Scientist: A lone tryptophan sits in a loop at this site on the MafI family immunity protein, alongside helices rich in aromatic and acidic residues.

The target sequence is MREGIKTFGARFAGRVNAEKLRFAIEYVDFGESGLAFETICDYIVEEDAPISEEEYRLAVEIFNDYGGKWGGFSIEHMKALIVKEGGSAL

The starting minibinder, 65 residues long, is SLKEKIKYLKIKLPQKIATLISKINSGANPIVVEAAKKLVVETKKLIKIKKKELKELEKKLGISN

Folding the sequences together gives this model.
């Protein structure tokens, strides 16, 4: 769980402000992984970061792993950020 | 759009405030409490910035009342 959130957040380096990502990821080390995940999702939406379908599905998977308690509102808005690449669904 | 972004942020702000209050009331690590405060302040500032941008855009397009 904690490693999955850090890995998720790290994917967005270069699409989301790296200092903000580091700030959010630090919450994992204080036992605040749910807050960290929600904060990463918030930054994705706030910065209009383009994401893949795979990245969206990963966010939904993590959301479900937390019992739907963290990030749901932000994830709903992440749907609009999905960018389809020509010739690749992977 | 700027209007949709402002709407999103105005909904997120009370959620972040509720998180801050929850961390204070639970006696969370002061570092976590400070981080939650920073998220609230950050969101308030972003709302102000986006509102300014919207007003400027509306002036350029002749939409402002």
């Amino acid at each position: 769980m904690r490693e999955g959130i850090k890995t998720f957040g790290a994917r967005f380096a270069g699409r989301v402000n790296a200092e903000k990502l580091r700030f959010a990821i630090e919450y994992v080390d204080f036992g605040e992984s749910g807050l960290a995940f929600e904060t990463i999702c918030d930054y994705i939406v706030e910065e209009d970061a383009p994401i893949s379908e795979e990245e969206y599905r990963l966010a939904v998977e993590i959301f479900n792993d937390y019992g739907g308690k963290w990030g749901g509102f932000s994830i709903e808005h992440m749907k609009a950020l999905i960018v389809k690449e020509g010739g690749s669904a992977l | 759009s700027l209007k949709e972004k402002i709407k999103y942020l105005k909904i997120k702000l009370p959620q972040k405030i509720a998180t801050l209050i929850s961390k204070i009331n639970s006696g969370a690590n002061p570092i976590v409490v400070e981080a939650a405060k920073k998220l609230v302040v950050e969101t308030k500032k972003l709302i102000k910035i986006k509102k300014k941008e919207l007003k400027e855009l509306e002036k350029k397009l002749g939409i402002s009342n």

Colleague: Every structure and outcome here is computed, not measured. Each design is compared with the parent, the best design so far.

Scientist: Up, down, or flat: predicted binding after Lys5→Ala + Leu46→Trp in the binder?

Colleague: Down. On the first helix, Lys5 forms a salt bridge with target Asp48 and a hydrogen bond to target Val45's backbone; alanine loses both. On the second, Leu46 rests against target Glu46, which tryptophan only grazes. Either substitution could be responsible.

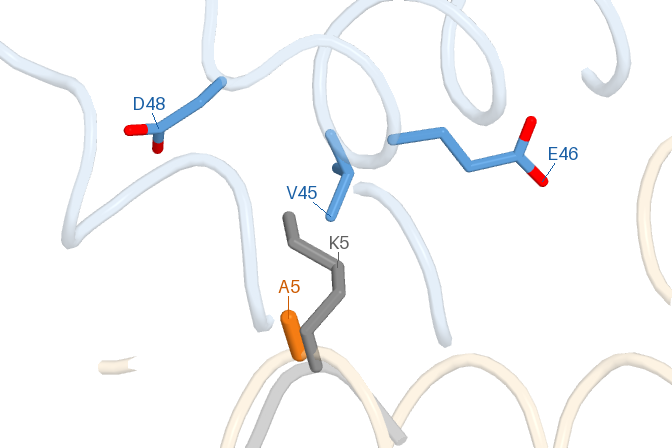
Lys5→Ala near target Val45, Glu46 and Asp48, with the old side chain gray, the new one orange and target residues blue. Throughout, dashed lines are the polar contacts of just the one model drawn; a bond that most other predictions lack is treated as absent in the text.

Scientist: Is modelled binding better after Ala35→Leu, or not?

Colleague: Not better; about unchanged. This second-helix position meets target Phe23 and Tyr27 with either side chain. Backbone hydrogen bonds to Tyr27 appear, but binder Lys12 loses its salt bridge to target Asp42, perhaps offsetting them.

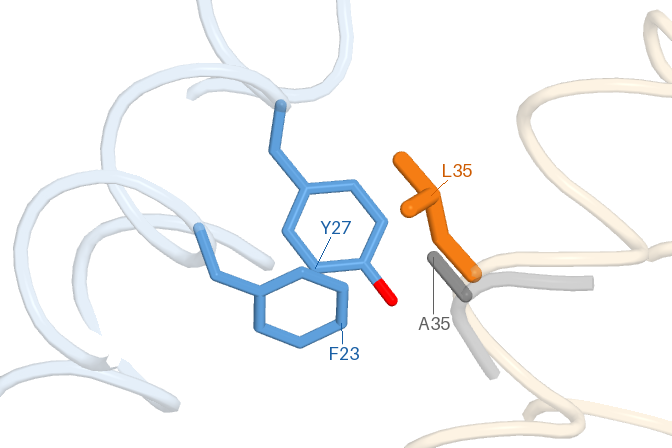
Ala35→Leu beside target Phe23 and Tyr27.

Scientist: Is Lys5→Arg + Lys12→Leu likely to strengthen binding?

Colleague: No, it is predicted to weaken it greatly. In the parent, first-helix Lys12 pairs with target Glu38 and Asp42 and lies against Phe73. Leucine cannot pair with acids, but this design has no reliable placement on the target, so contacts cannot apportion the blame.

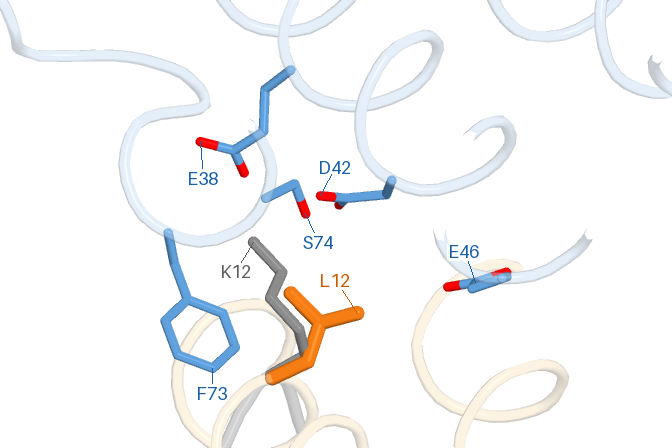
Lys12→Leu with target Glu38, Asp42 and Phe73.

Scientist: Does binding go up, down, or stay flat with Lys12→Phe + Gln15→Met?

Colleague: Far down, in the prediction. Binder Gln15 only brushes target Phe73, so removing Lys12 looks the likelier cause. The substitutions come together, though, and their new contacts are too uncertain to describe.

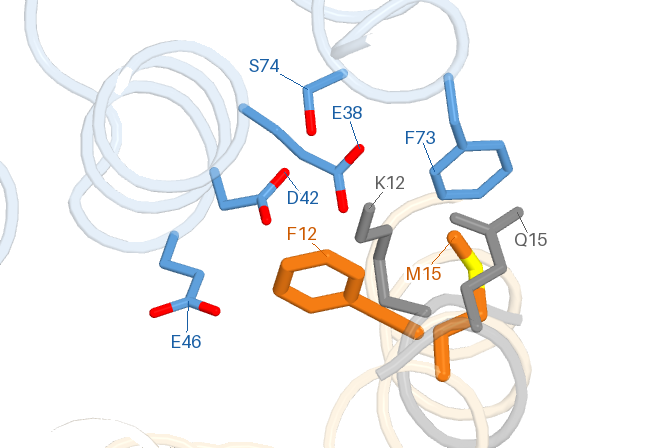
Lys12→Phe + Gln15→Met with target Glu38, Asp42 and Phe73.

Scientist: Is binding better after Tyr8→Ala + Gln15→Phe, or not?

Colleague: Not. It's predicted to be much worse, with no dependable bound arrangement. On the first helix, Tyr8 nestles against target Val45, Phe73, Ser74 and His77 and hydrogen-bonds to Asp42 and Ser74. Alanine presumably leaves that space empty, although Phe15 may also hurt.

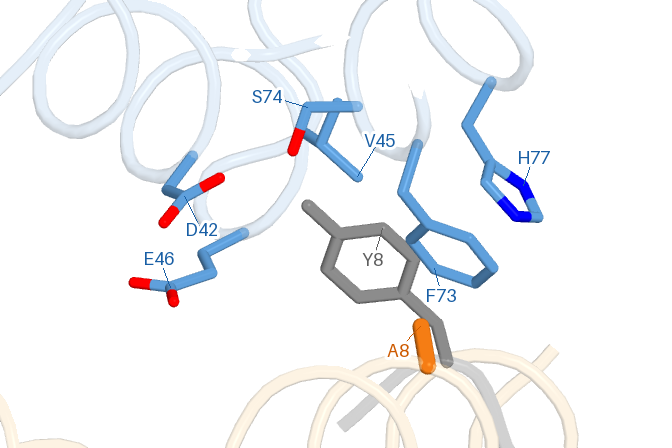
Tyr8→Ala among target Asp42, Val45, Phe73, Ser74 and His77.

Scientist: Is Lys12→Phe alone likely to strengthen binding?

Colleague: No, expected binding falls sharply. This substitution is enough to leave the binder's placement unresolved. A rigid, uncharged ring probably fits poorly where flexible lysine reaches target Glu38 and Asp42.

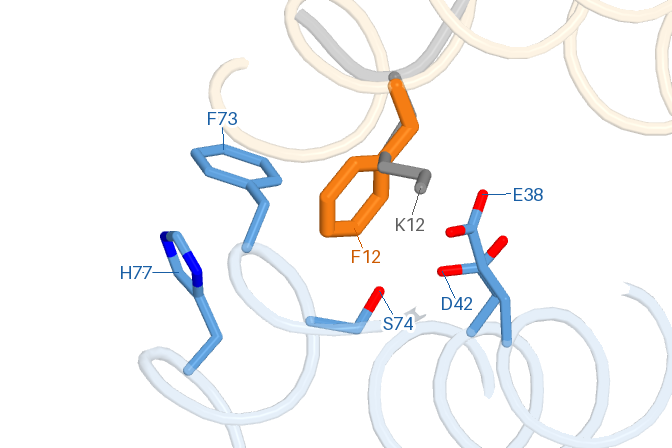
Lys12→Phe, laid onto the parent's pose, near target Glu38, Asp42 and Phe73.

Scientist: Up, down, or flat after Ile11→Tyr + Leu39→Gly?

Colleague: Computed binding is down. Tyr11, on the first helix, keeps isoleucine's contact with target Phe73. On the second, glycine gives up Leu39's packing against target Phe23, Tyr27 and Thr39, and binder Glu42 loses target Tyr43. Stripping that hydrophobic cover is a plausible cause, and glycine also tends to destabilize helices.

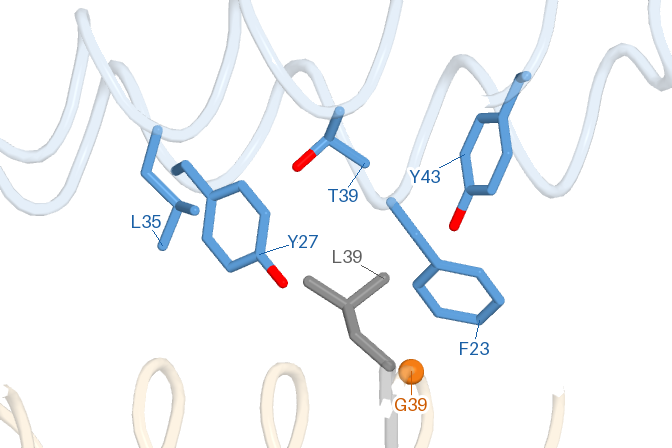
Leu39→Gly facing target Phe23, Tyr27, Thr39 and Tyr43.

Scientist: Is predicted binding better after Tyr8→Phe + Ala35→Met, or not?

Colleague: Better, yes, and this becomes the parent. Phe8 gives up tyrosine's hydrogen bonds but keeps its packing, suggesting the hydroxyl is dispensable. Met35 retains target Phe23 and Tyr27 and also reaches Glu26. Binder Ala36 gains a backbone hydrogen bond to target Tyr27, though that also appears in designs that don't improve. Neither substitution can take sole credit.

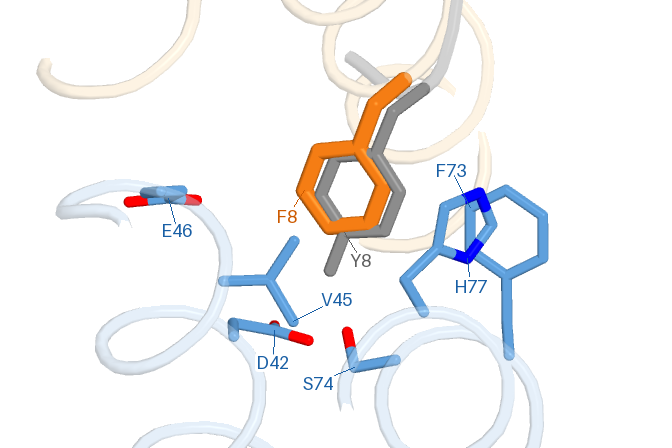
Tyr8→Phe among target Val45, Phe73, Ser74 and His77.

Scientist: Is Lys12→Gly likely to strengthen this parent's binding?

Colleague: No, the prediction is much weaker. Glycine loses the salt bridges to target Glu38 and Asp42 and scarcely reaches Phe73, while binder Glu42 stops leaning on target Tyr43. Lost charge, lost packing and a looser helix could all contribute.

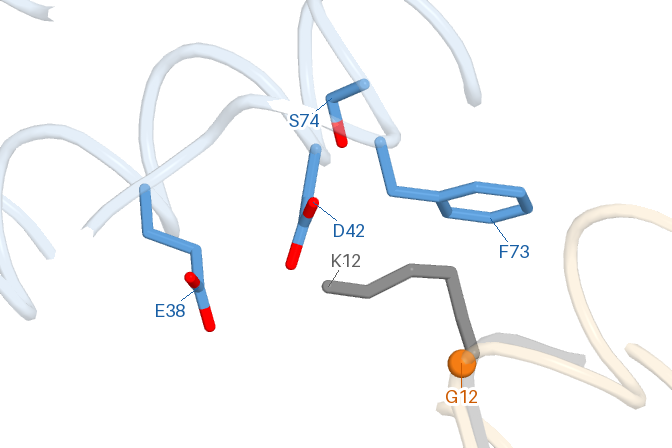
Lys12→Gly near target Glu38, Asp42 and Phe73.

Scientist: Up, down, or flat: modelled binding after Lys12→Thr + Leu39→Ile?

Colleague: Roughly flat, so the parent stays. Thr12 loses both salt bridges but still sits against target Phe73; Ile39 keeps target Phe23 and Tyr27 while losing Thr39. The bridges therefore seem dispensable in this combination. Retained packing may explain that, or isoleucine may compensate.

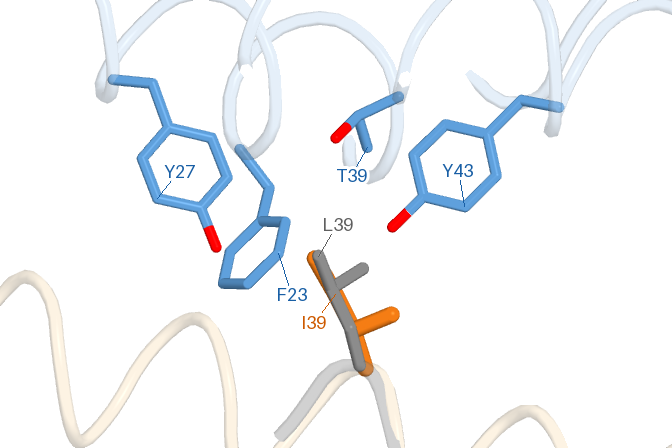
Leu39→Ile facing target Phe23, Tyr27 and Thr39.

Scientist: Is binding better after Lys5→Arg + Lys12→His, or not?

Colleague: Not. It's computed to be worse. Arg5 preserves the links to target Val45 and Asp48. His12 touches target Phe73 and replaces the salt bridges with a hydrogen bond to Asp42. Since the threonine design also lacks those bridges, the contacts don't fully explain this drop.

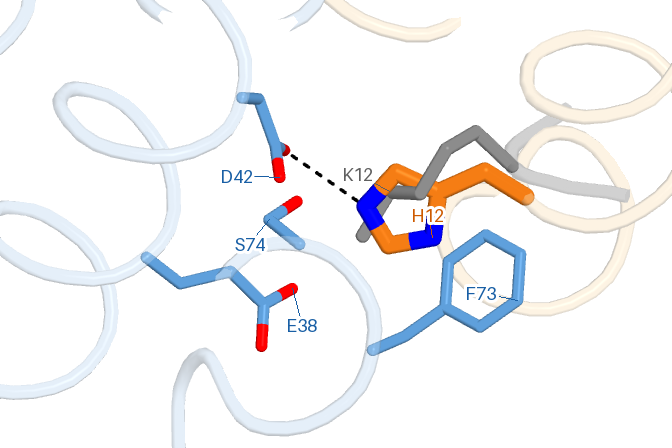
Lys12→His near target Glu38, Asp42 and Phe73.

Scientist: Is Ile31→Val likely to strengthen binding?

Colleague: No, it is predicted to be neutral. Near the start of the second helix, either side chain meets target Phe30, so isoleucine's extra carbon seems to add little.

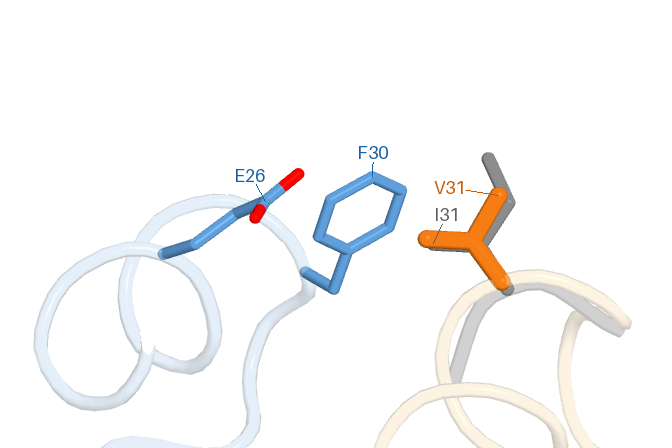
Ile31→Val beside target Glu26 and Phe30.

Scientist: Does Ala36→Gln send predicted binding up, down, or leave it flat?

Colleague: Up, by a large margin, making this the parent. Alanine offers only a backbone hydrogen bond to target Tyr27. Glutamine keeps it, adds a side-chain hydrogen bond to that tyrosine and lies against target Leu35. Elsewhere, binder Thr19, Val32 and Met35 gain contacts with target Trp70, Tyr27 and Phe30, respectively. A longer, polar-tipped side chain on the second helix apparently helps both helices settle.

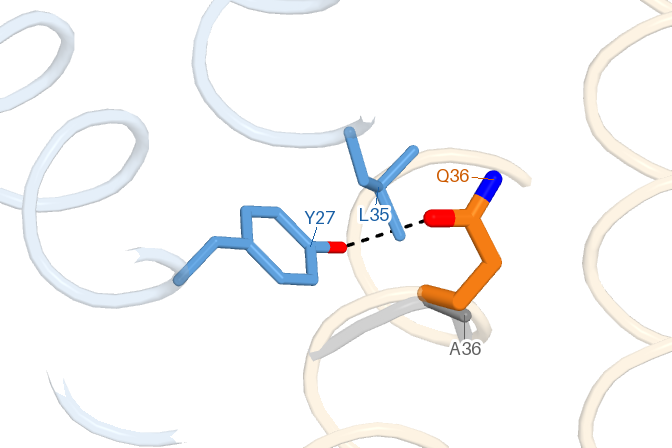
Ala36→Gln with target Tyr27 and Leu35.

Scientist: Is binding better after Lys5→Leu, or not?

Colleague: Not better; the prediction hardly moves. Leucine loses the bonds to target Val45 and Asp48 but stays against Glu46. Those polar links may be worth little, as often happens where water competes for them.

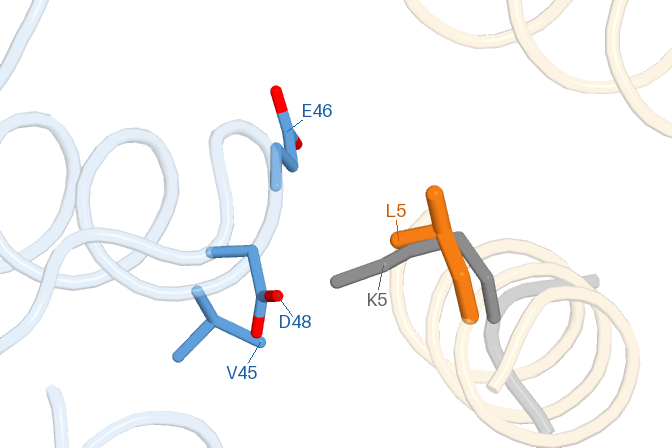
Lys5→Leu near target Val45, Glu46 and Asp48.

Scientist: Is Leu61→Phe likely to strengthen binding?

Colleague: No, little change is expected. This position lies near the end of the second helix, where neither side chain makes lasting contact with the target.

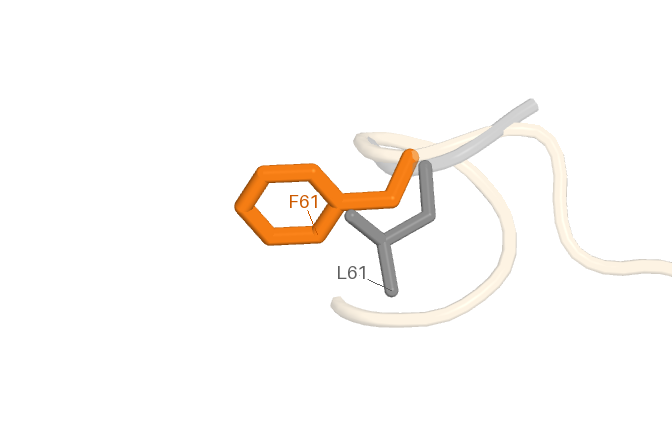
Leu61→Phe, with no target residue close enough to draw.

Scientist: Up, down, or flat after Gln15→Glu + Glu42→Gly?

Colleague: Modelled binding is down. Gln15 rests on target Phe73 in this parent, whereas glutamate only skims it and brings negative charge toward an acidic surface. Gly42 removes a possible repulsion from target Glu46, but sacrifices the hydrogen bond and packing with target Tyr43. The two effects can't be separated.

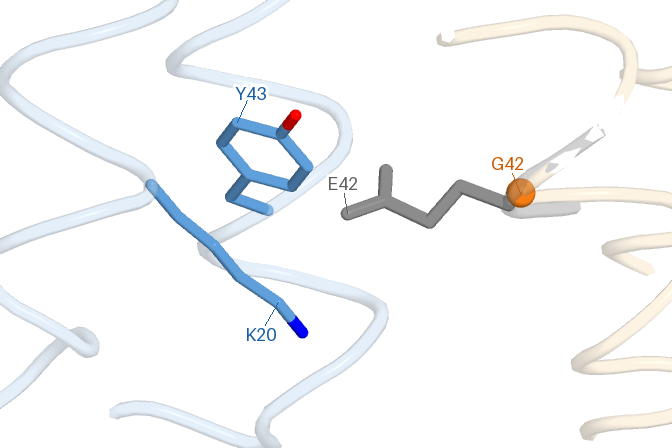
Glu42→Gly near target Lys20 and Tyr43.

Scientist: Is predicted binding better after Ile31→Thr, or not?

Colleague: Not better; about the same. Threonine still meets target Phe30, and binder Asn29, in the loop, joins it there. A small branched side chain seems sufficient, even a polar one.

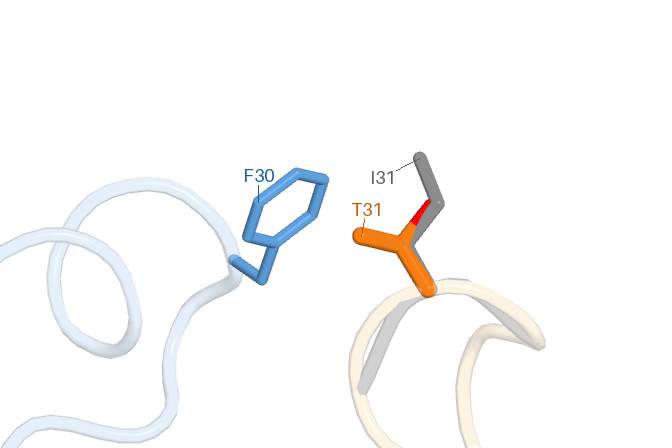
Ile31→Thr beside target Phe30.

Scientist: Which design comes out best overall?

Colleague: The one carrying Tyr8→Phe + Ala35→Met + Ala36→Gln. Its predicted binding is far better than the starting design's, and its interface is modelled with confidence.

Its sequence is SLKEKIKFLKIKLPQKIATLISKINSGANPIVVEMQKKLVVETKKLIKIKKKELKELEKKLGISN

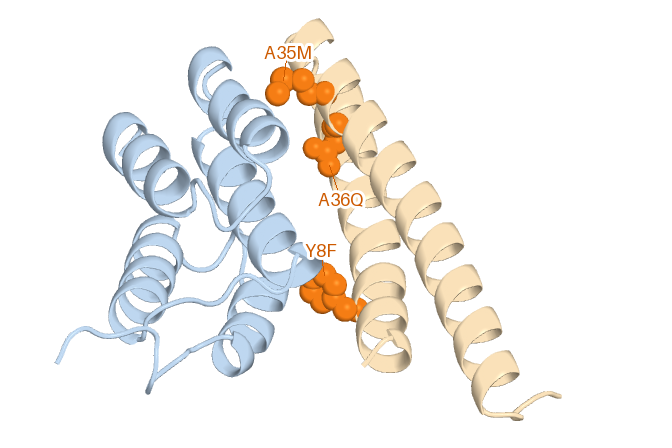
The whole final complex, with the target pale blue, the binder pale orange and side chains that differ from the start as orange spheres.

Scientist: What does this target want from a binder?

Colleague: The predictions favor two helices covering its aromatic residues. On the binder's second helix, the clearest gain is Gln36, hydrogen-bonding to target Tyr27 and reaching Leu35. Around it, they favor hydrophobic side chains at binder positions 35 and 39, over target Phe23 and Tyr27, and probably a partner for target Tyr43 at position 42.

On the first helix, they favor an aromatic ring at position 8, against target Val45, Phe73 and His77, and lysine at 12, spanning target Phe73, Glu38 and Asp42, although threonine is tolerated alongside Ile39.

They argue against phenylalanine or glycine at binder position 12. Less certainly, because those substitutions come in pairs, they disfavor leucine or histidine there, alanine at 8, and glycine at 39 or 42. Leucine at 5, valine or threonine at 31, and phenylalanine at 61 make little predicted difference.